Researcher: The target is the putative 60S ribosomal protein L30 from Entamoeba: MSSTKQAKKTQEGVNSKLALVTKSGKYVLGTKATLKTIRDGKSKLVIISSNCPPLERAKIEYYAVLAKVQVVHYAGSNVDLGTACGRYFAVSVLSIIDGGDSDILKASE

The starting antibody Fv is: VH: EVQLQQSGAELVRAGSSVKMSCKASGYTFEFFYMNWVKQRPGQGLEWIGYIYPGSGETKYNEKFKGKTTLTVDKSSSTAYMQLRSLTSEDSAVYFCARAIKTSIFSFFDYWGQGTTLTVSS VL: DIQMTQTTSSLSASLGDRVTISCRASQDISKLLNWYQQKPDGTVKLLIYYTDLLDSGVPSRFSGSGSGTDYSLTISNLEQEDIATYFCQQGGSSPYTFGGGTKLEIK

In silico complex, binder last:
């Protein structure tokens, strides 16, 4: 009851920041596209859903660590993450190249 | 630039508790694991545990379970470590350190300056 | 728990020398090994992660190598600023354990 309320509040903050990325930034969706951005040095942040298949998760995390790209563990499912990106399909992983107007990549003050 | 600013030196009596802080700036606090490390004089480094500010998830070195509580305040981007039932063995420098962490690997890419704790009888 | 051993606790070398600091794990750690530098004032910095990847801003005279249980840090062309204690650390499984450190001094 109250413990899930705190997790939902944190996820809503991330969702707002993602919505701005989809409007004004650069990003890719899916495992294959995400790996390409990591390999090409373009990725600034990777977000993985809570239900990302274990093999795909391990692969993304491995290459992200080698490239020093931070991986955010999204609390929601791939359906929730897809909805946060304004899509009608599930998204298990995404890569942010440019945050645009979003503060998702910005330093805390 | 990423900075981790730790609270000042503490002199406390044995048997009491102490709570020290680590204020983070220059990055999104919720997205990175915060680790704590102990260094006693003339000894190496010991990992105490971590907290993930985004969820509150903690993990403790078994040696420090029961001794240590890790918490965060997301609104101030500050991590806290509380040590209980202090003894002379707890006299040390304590570091906070940001980690990049996956399911299989972790490394500490930014460290605080350390907080010196002296426990007197 | 994985034990990390640095058998050399202290090293003396001259400016311009090449030095190698060894680190051994009690079991295979699959290159999940990091190196940290602690300056005399107590400040700690990451040097190398994943055995041989230099952190941003670390001079190229630092390099890492190893596999399995045996790892090393090499400093070529030793400079005054390299006076520090060097710690290896396995980052593969908690508790994340550190070597005992190797203190480097300039003659």

Modeller: All structures and binding outcomes here are computational estimates, and none has been measured.

Researcher: Numbering each chain sequentially, the first edit is VL D55K. The aspartate, in CDR-L2, forms a salt bridge with target K68. What happens?

Modeller: Predicted affinity decreases, and the complex has no reliable placement. Reversing the charge probably turns an attraction to K68 into repulsion, so the aspartate stays.

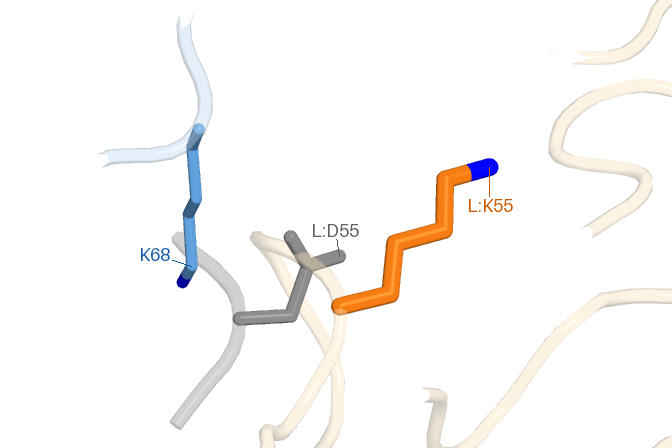
VL D55K beside target K68, with the old side chain gray, the new one orange and target residues blue. The close-ups each come from a single predicted structure, whose polar contacts are dashed; the text follows the consensus of the predictions, so the two can differ.

Researcher: What about VH T102R in CDR-H3? The threonine rests against target E61 and V65.

Modeller: It comes out behind in the prediction, with an uncertain binding mode. Arginine could in principle pair with E61, but it may be too long for this spot on the target helix.

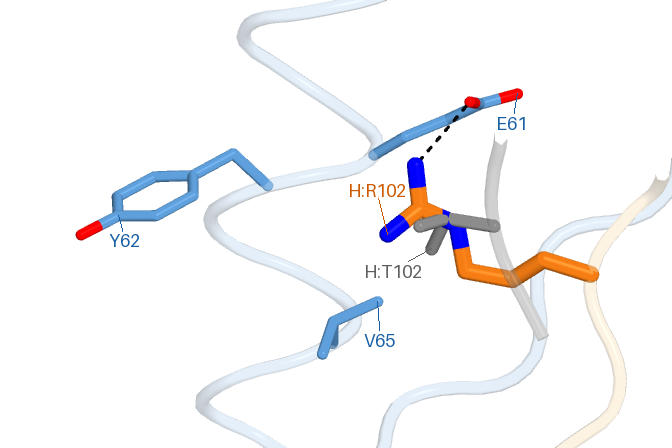
VH T102R with target E61, Y62 and V65.

Researcher: Next door is VH K101M, where the lysine only grazes target H73.

Modeller: That is predicted to improve binding, and it becomes the working design. Methionine makes no consistent contact itself, but VH I104 now leans on target Y62, and VL Y50 hydrogen-bonds to that same tyrosine. Removing a charge with no partner may help the loop settle.

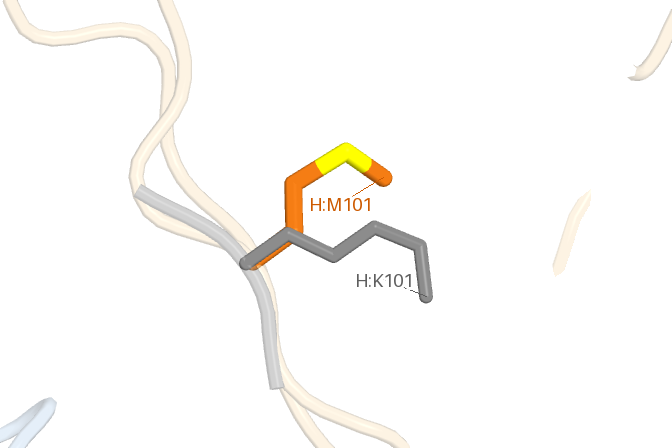
VH K101M, with no target residue near enough to be drawn.

Researcher: Now VH Y27A, F32L and G54R together. Y27 brushes target A107, F32 lies against target Q70, and the G54 backbone hydrogen-bonds to target T10.

Modeller: The combination is predicted to impair binding and is dropped. VH A27 bonds to target S108 through its backbone, while VH L32 loses the Q70 contact. VH R54 meets target T10 and V14 but brings positive charge near target K17. Elsewhere, VH E30 and D109 gain salt bridges to target K17 and K68, as VH F31 and K74 lose contacts. Repulsion and lost packing are plausible causes, but no edit can be singled out.

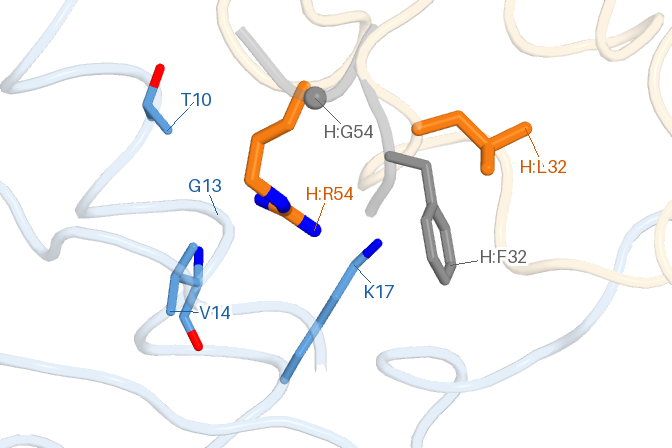
VH G54R and F32L with target T10, G13, V14 and K17, the old binder overlaid on the new pose.

Researcher: And VH S55N in CDR-H2? The serine just skims target S3 and Q6.

Modeller: Predicted affinity is about unchanged, so serine stays. The asparagine finds no lasting partner, which may explain the indifference.

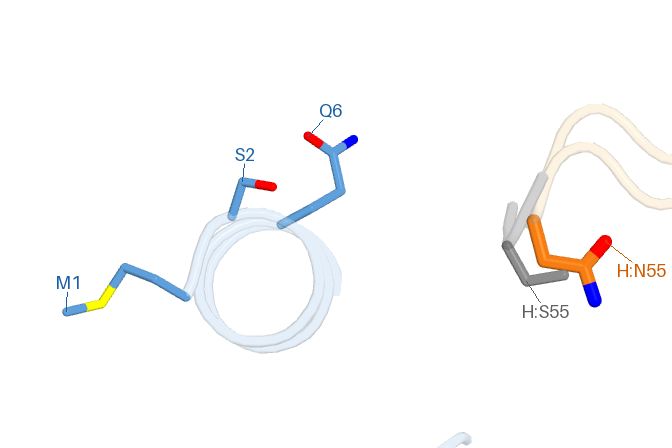
VH S55N with target M1, S2 and Q6.

Researcher: VH F105L changes a CDR-H3 ring that sits on target V65.

Modeller: The prediction is essentially level, and the edit is not kept. Leucine still covers V65, though VH F107 loses its own contact there. A nonpolar side chain seems sufficient at this position, aromatic or not.

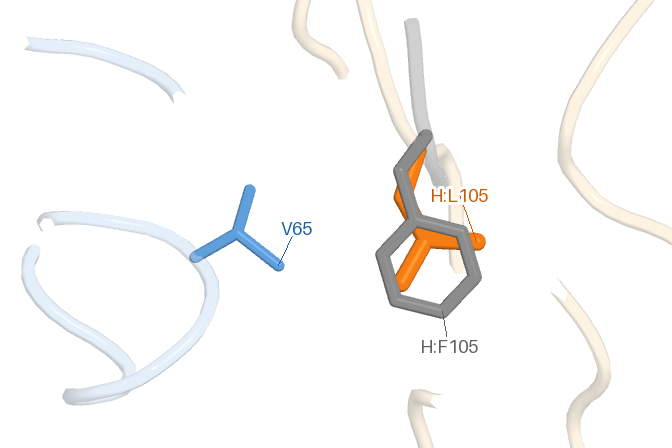
VH F105L with target V65.

Researcher: How does VL Y50D fare? This CDR-L2 tyrosine hydrogen-bonds to target Y62 and nestles against both Y62 and L66.

Modeller: Predicted affinity decreases sharply, and no dependable pose emerges. A short, charged aspartate probably cannot replace a ring covering that largely hydrophobic patch.

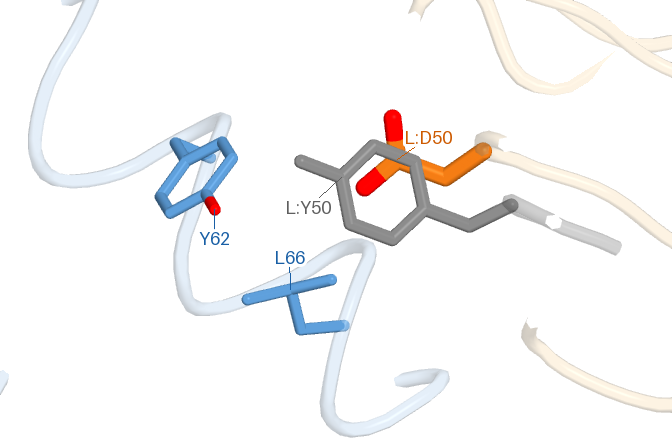
VL Y50D with target Y62 and L66.

Researcher: VH T102R comes up again, now alongside VH M101. The threonine still touches target E61 and V65.

Modeller: This time it comes out far behind in the prediction, again without a trustworthy placement. Removing the neighbouring positive charge does not rescue it, which fits a problem of space.

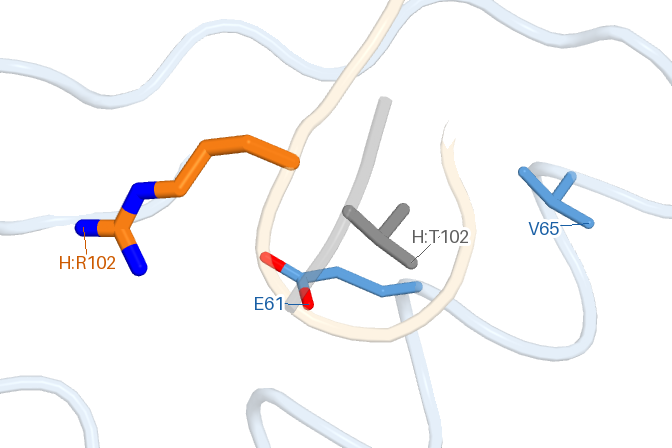
VH T102R with target E61 and V65.

Researcher: What about VH D109E? This CDR-H3 aspartate has only a glancing contact with target K68.

Modeller: It is predicted to diminish binding, and the pose becomes uncertain. The charge is the same, so the extra length may disturb the base of the loop, but the contacts don't explain it.

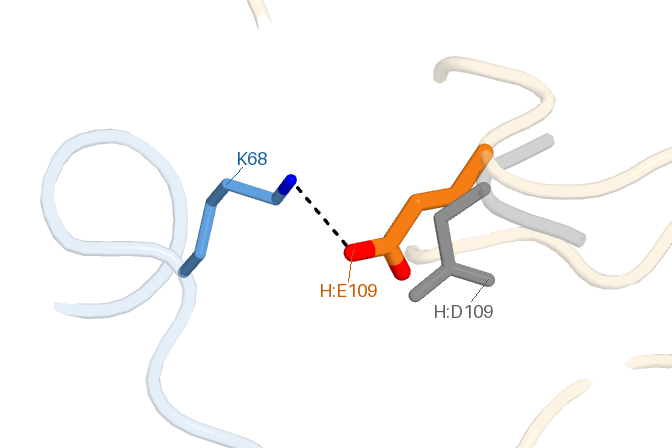
VH D109E with target K68.

Researcher: Next is VH Y27D on its own, in CDR-H1, where the tyrosine brushes target A107.

Modeller: The variant falls behind in the prediction, with no well-defined complex. Since the ring hardly meets the target, its job may be to support the loop's shape.

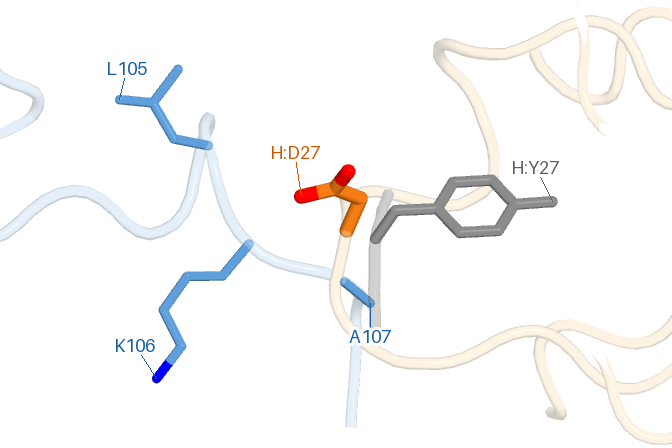
VH Y27D with target L105, K106 and A107.

Researcher: In the same loop, VH F31W. The phenylalanine sits among target V14, L45, V72 and I104, and its backbone bonds to target Q70.

Modeller: This is predicted to boost binding and joins the working design. Tryptophan keeps those hydrophobic contacts and adds a hydrogen bond to the backbone of target I104. The backbones of VH A24, G26 and Y27 also bond to target S108, although VH K74 lets go of target Q6 and T10, and VH I104 of target Y62. The indole probably suits this pocket by offering both a broad nonpolar face and an NH donor.

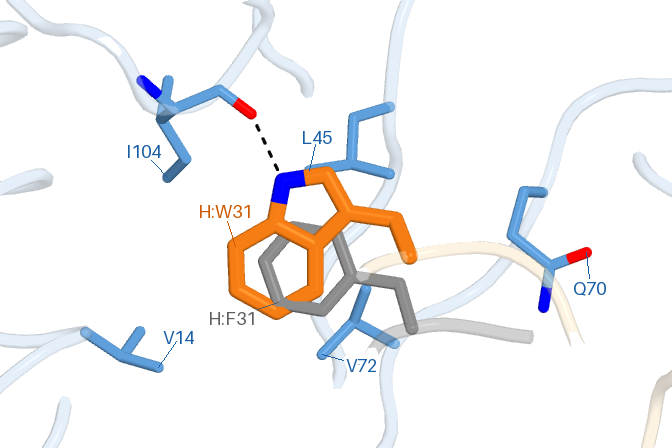
VH F31W with target V14, L45, Q70, V72 and I104.

Researcher: Then VH T28S. The threonine touches target L105 and K106 and hydrogen-bonds to their backbones.

Modeller: Predicted affinity hardly moves, so threonine stays. Serine keeps the hydrogen bonds and loses only the packing against K106, suggesting that the hydroxyl matters more than the methyl.

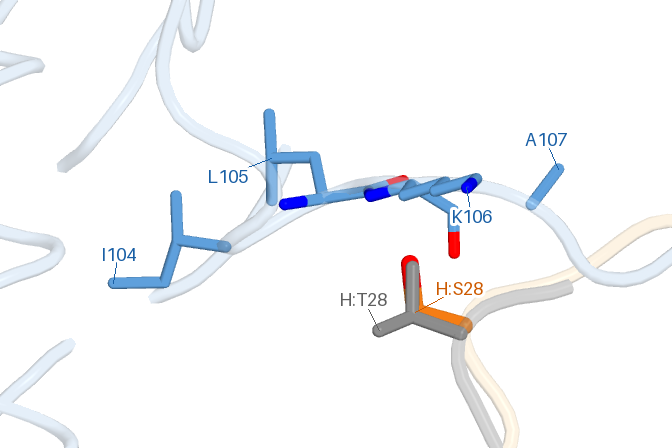
VH T28S with target I104, L105, K106 and A107.

Researcher: VH S55N returns, with VH W31 in place. The serine's backbone now hydrogen-bonds to target Q6.

Modeller: Here it comes out ahead in the prediction and is carried forward. Asparagine makes the same backbone bond, so the contacts don't explain the gain. Given its earlier neutral result, any benefit may depend on the background.

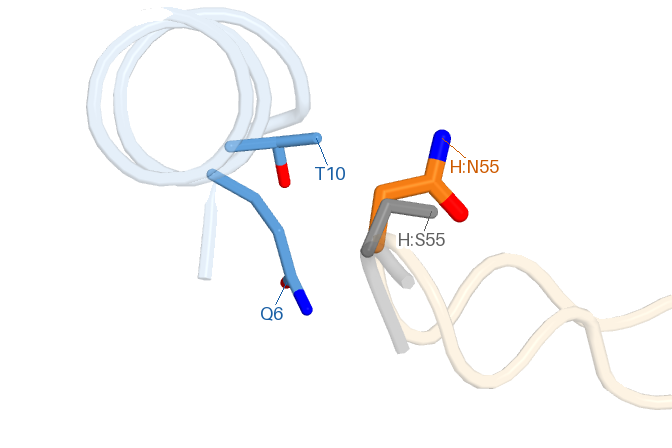
VH S55N with target Q6 and T10.

Researcher: And VH T28S on this working design, where the threonine still engages target L105 and K106?

Modeller: Again the prediction shows no real change, and the edit is left out. The backbone hydrogen bonds survive as before, so either small hydroxyl side chain appears to serve.

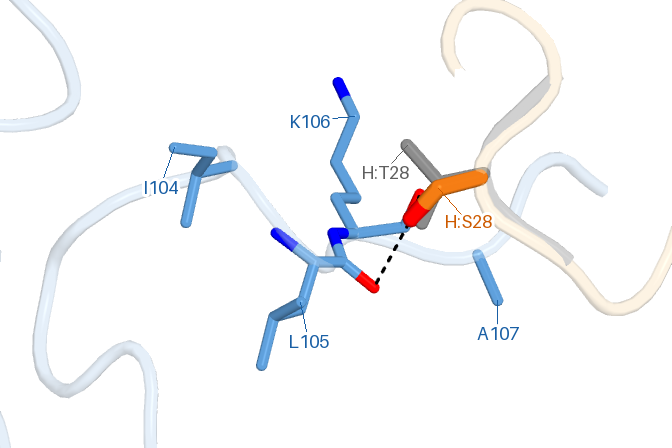
VH T28S with target I104, L105, K106 and A107.

Researcher: What does VH T102W do to the threonine's place against target E61 and V65?

Modeller: It is predicted to impair binding severely, leaving no credible pose. Arginine and tryptophan differ in chemistry but share bulk, so limited room is the simplest inference.

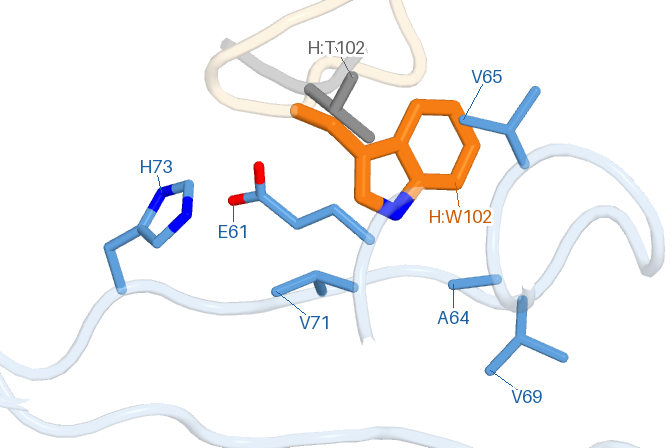
VH T102W with target E61, A64, V65, V69, V71 and H73.

Researcher: Now VH T28S, G54L and S103E together. T28 holds target L105 and K106, the G54 backbone bonds to target T10, and S103 hydrogen-bonds to target E61.

Modeller: Predicted affinity increases, and all three enter the working design. VH S28 bonds to the backbones of target I104 and K106 and still touches L105. VH L54 rests on target T10, and VH E103 trades the E61 bond for a salt bridge with target R57. VL Y50 loses its packing against target Y62. Since T28S alone is neutral, the leucine contact or the charge pair is the likelier source, but neither is isolated.

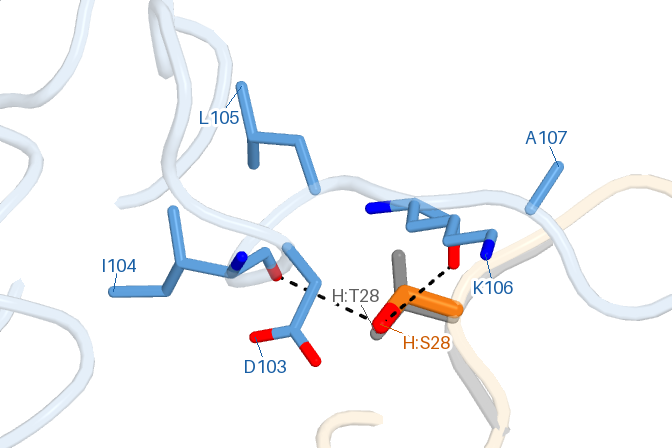
VH T28S with target D103, I104, L105, K106 and A107.

Researcher: How about VH Y27Q? The tyrosine now binds target S108 through its backbone.

Modeller: It is predicted to diminish binding, so tyrosine stays. Glutamine keeps those bonds, but VH S25 loses contact with target E109, and VH S28 shifts a hydrogen bond from target I104 to L105. As with aspartate here, losing the ring may unsettle the loop.

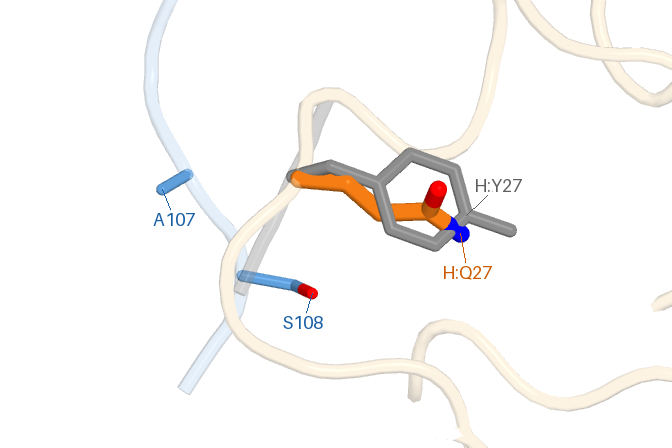
VH Y27Q with target A107 and S108.

Researcher: Next come VH G26S, VH F32Y and VL Y49D together. G26 pairs backbone to backbone with target S108, and F32 lies against target Q70. Y49, a framework residue, touches target L66 and K68 and bonds to the L66 backbone.

Modeller: This variant comes out far behind in the prediction and is set aside. Both VH replacements keep their contacts, while VL D49 gains a salt bridge with K68 but gives up L66. VH I100 and F107 also come off target V65, and VH S25 off target E109. Losing the Y49 ring is the likeliest cause, though the edits are not separated.

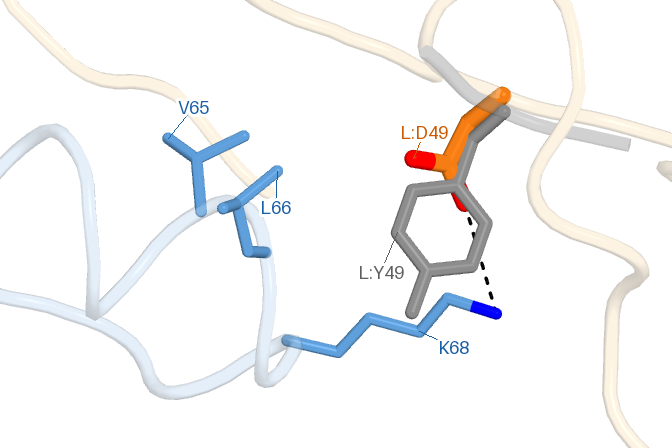
VL Y49D with target V65, L66 and K68.

Researcher: Which design is best overall?

Modeller: The one carrying VH T28S, F31W, G54L, S55N, K101M and S103E, with VL unchanged. It comes out far ahead of the start in the prediction, and its modelled interface is confident.

Its sequence is: VH: EVQLQQSGAELVRAGSSVKMSCKASGYSFEWFYMNWVKQRPGQGLEWIGYIYPLNGETKYNEKFKGKTTLTVDKSSSTAYMQLRSLTSEDSAVYFCARAIMTEIFSFFDYWGQGTTLTVSS VL: DIQMTQTTSSLSASLGDRVTISCRASQDISKLLNWYQQKPDGTVKLLIYYTDLLDSGVPSRFSGSGSGTDYSLTISNLEQEDIATYFCQQGGSSPYTFGGGTKLEIK

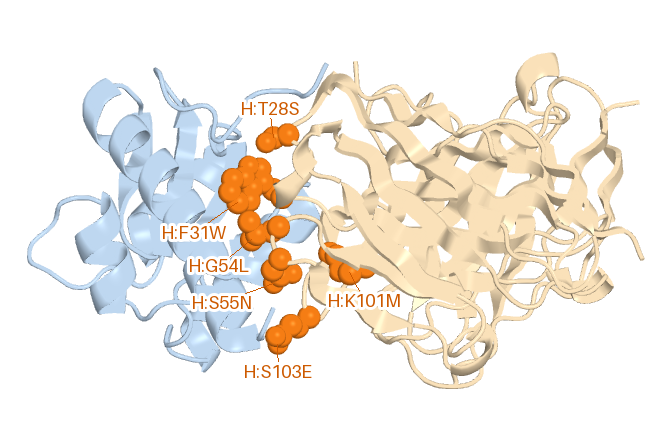
The whole final complex, with the target pale blue, the binder pale orange and side chains that differ from the start as orange spheres.

Researcher: So what does this target want from a binder?

Modeller: The predictions favor nonpolar cover on two patches. The pocket of target V14, L45, V72 and I104 suits tryptophan at VH 31. The helix face of target Y62, V65 and L66 suits tyrosines at VL 49 and 50 and hydrophobic CDR-H3 residues, with phenylalanine or leucine at VH 105 and a compact threonine at VH 102.

Around those patches, they favor a small hydroxyl at VH 28 and a retained tyrosine at VH 27, in the stretch that hydrogen-bonds along the target's tail. Methionine is preferred to lysine at VH 101. Acidic residues meet the target's positive charges: VL D55 with K68, VH E30 with K17, and VH E103 with R57, though only the first is tested alone.

They disfavor bulk at VH 102, positive charge facing target K68, lengthening VH D109, and trading the interface tyrosines for aspartate, even where a new salt bridge forms.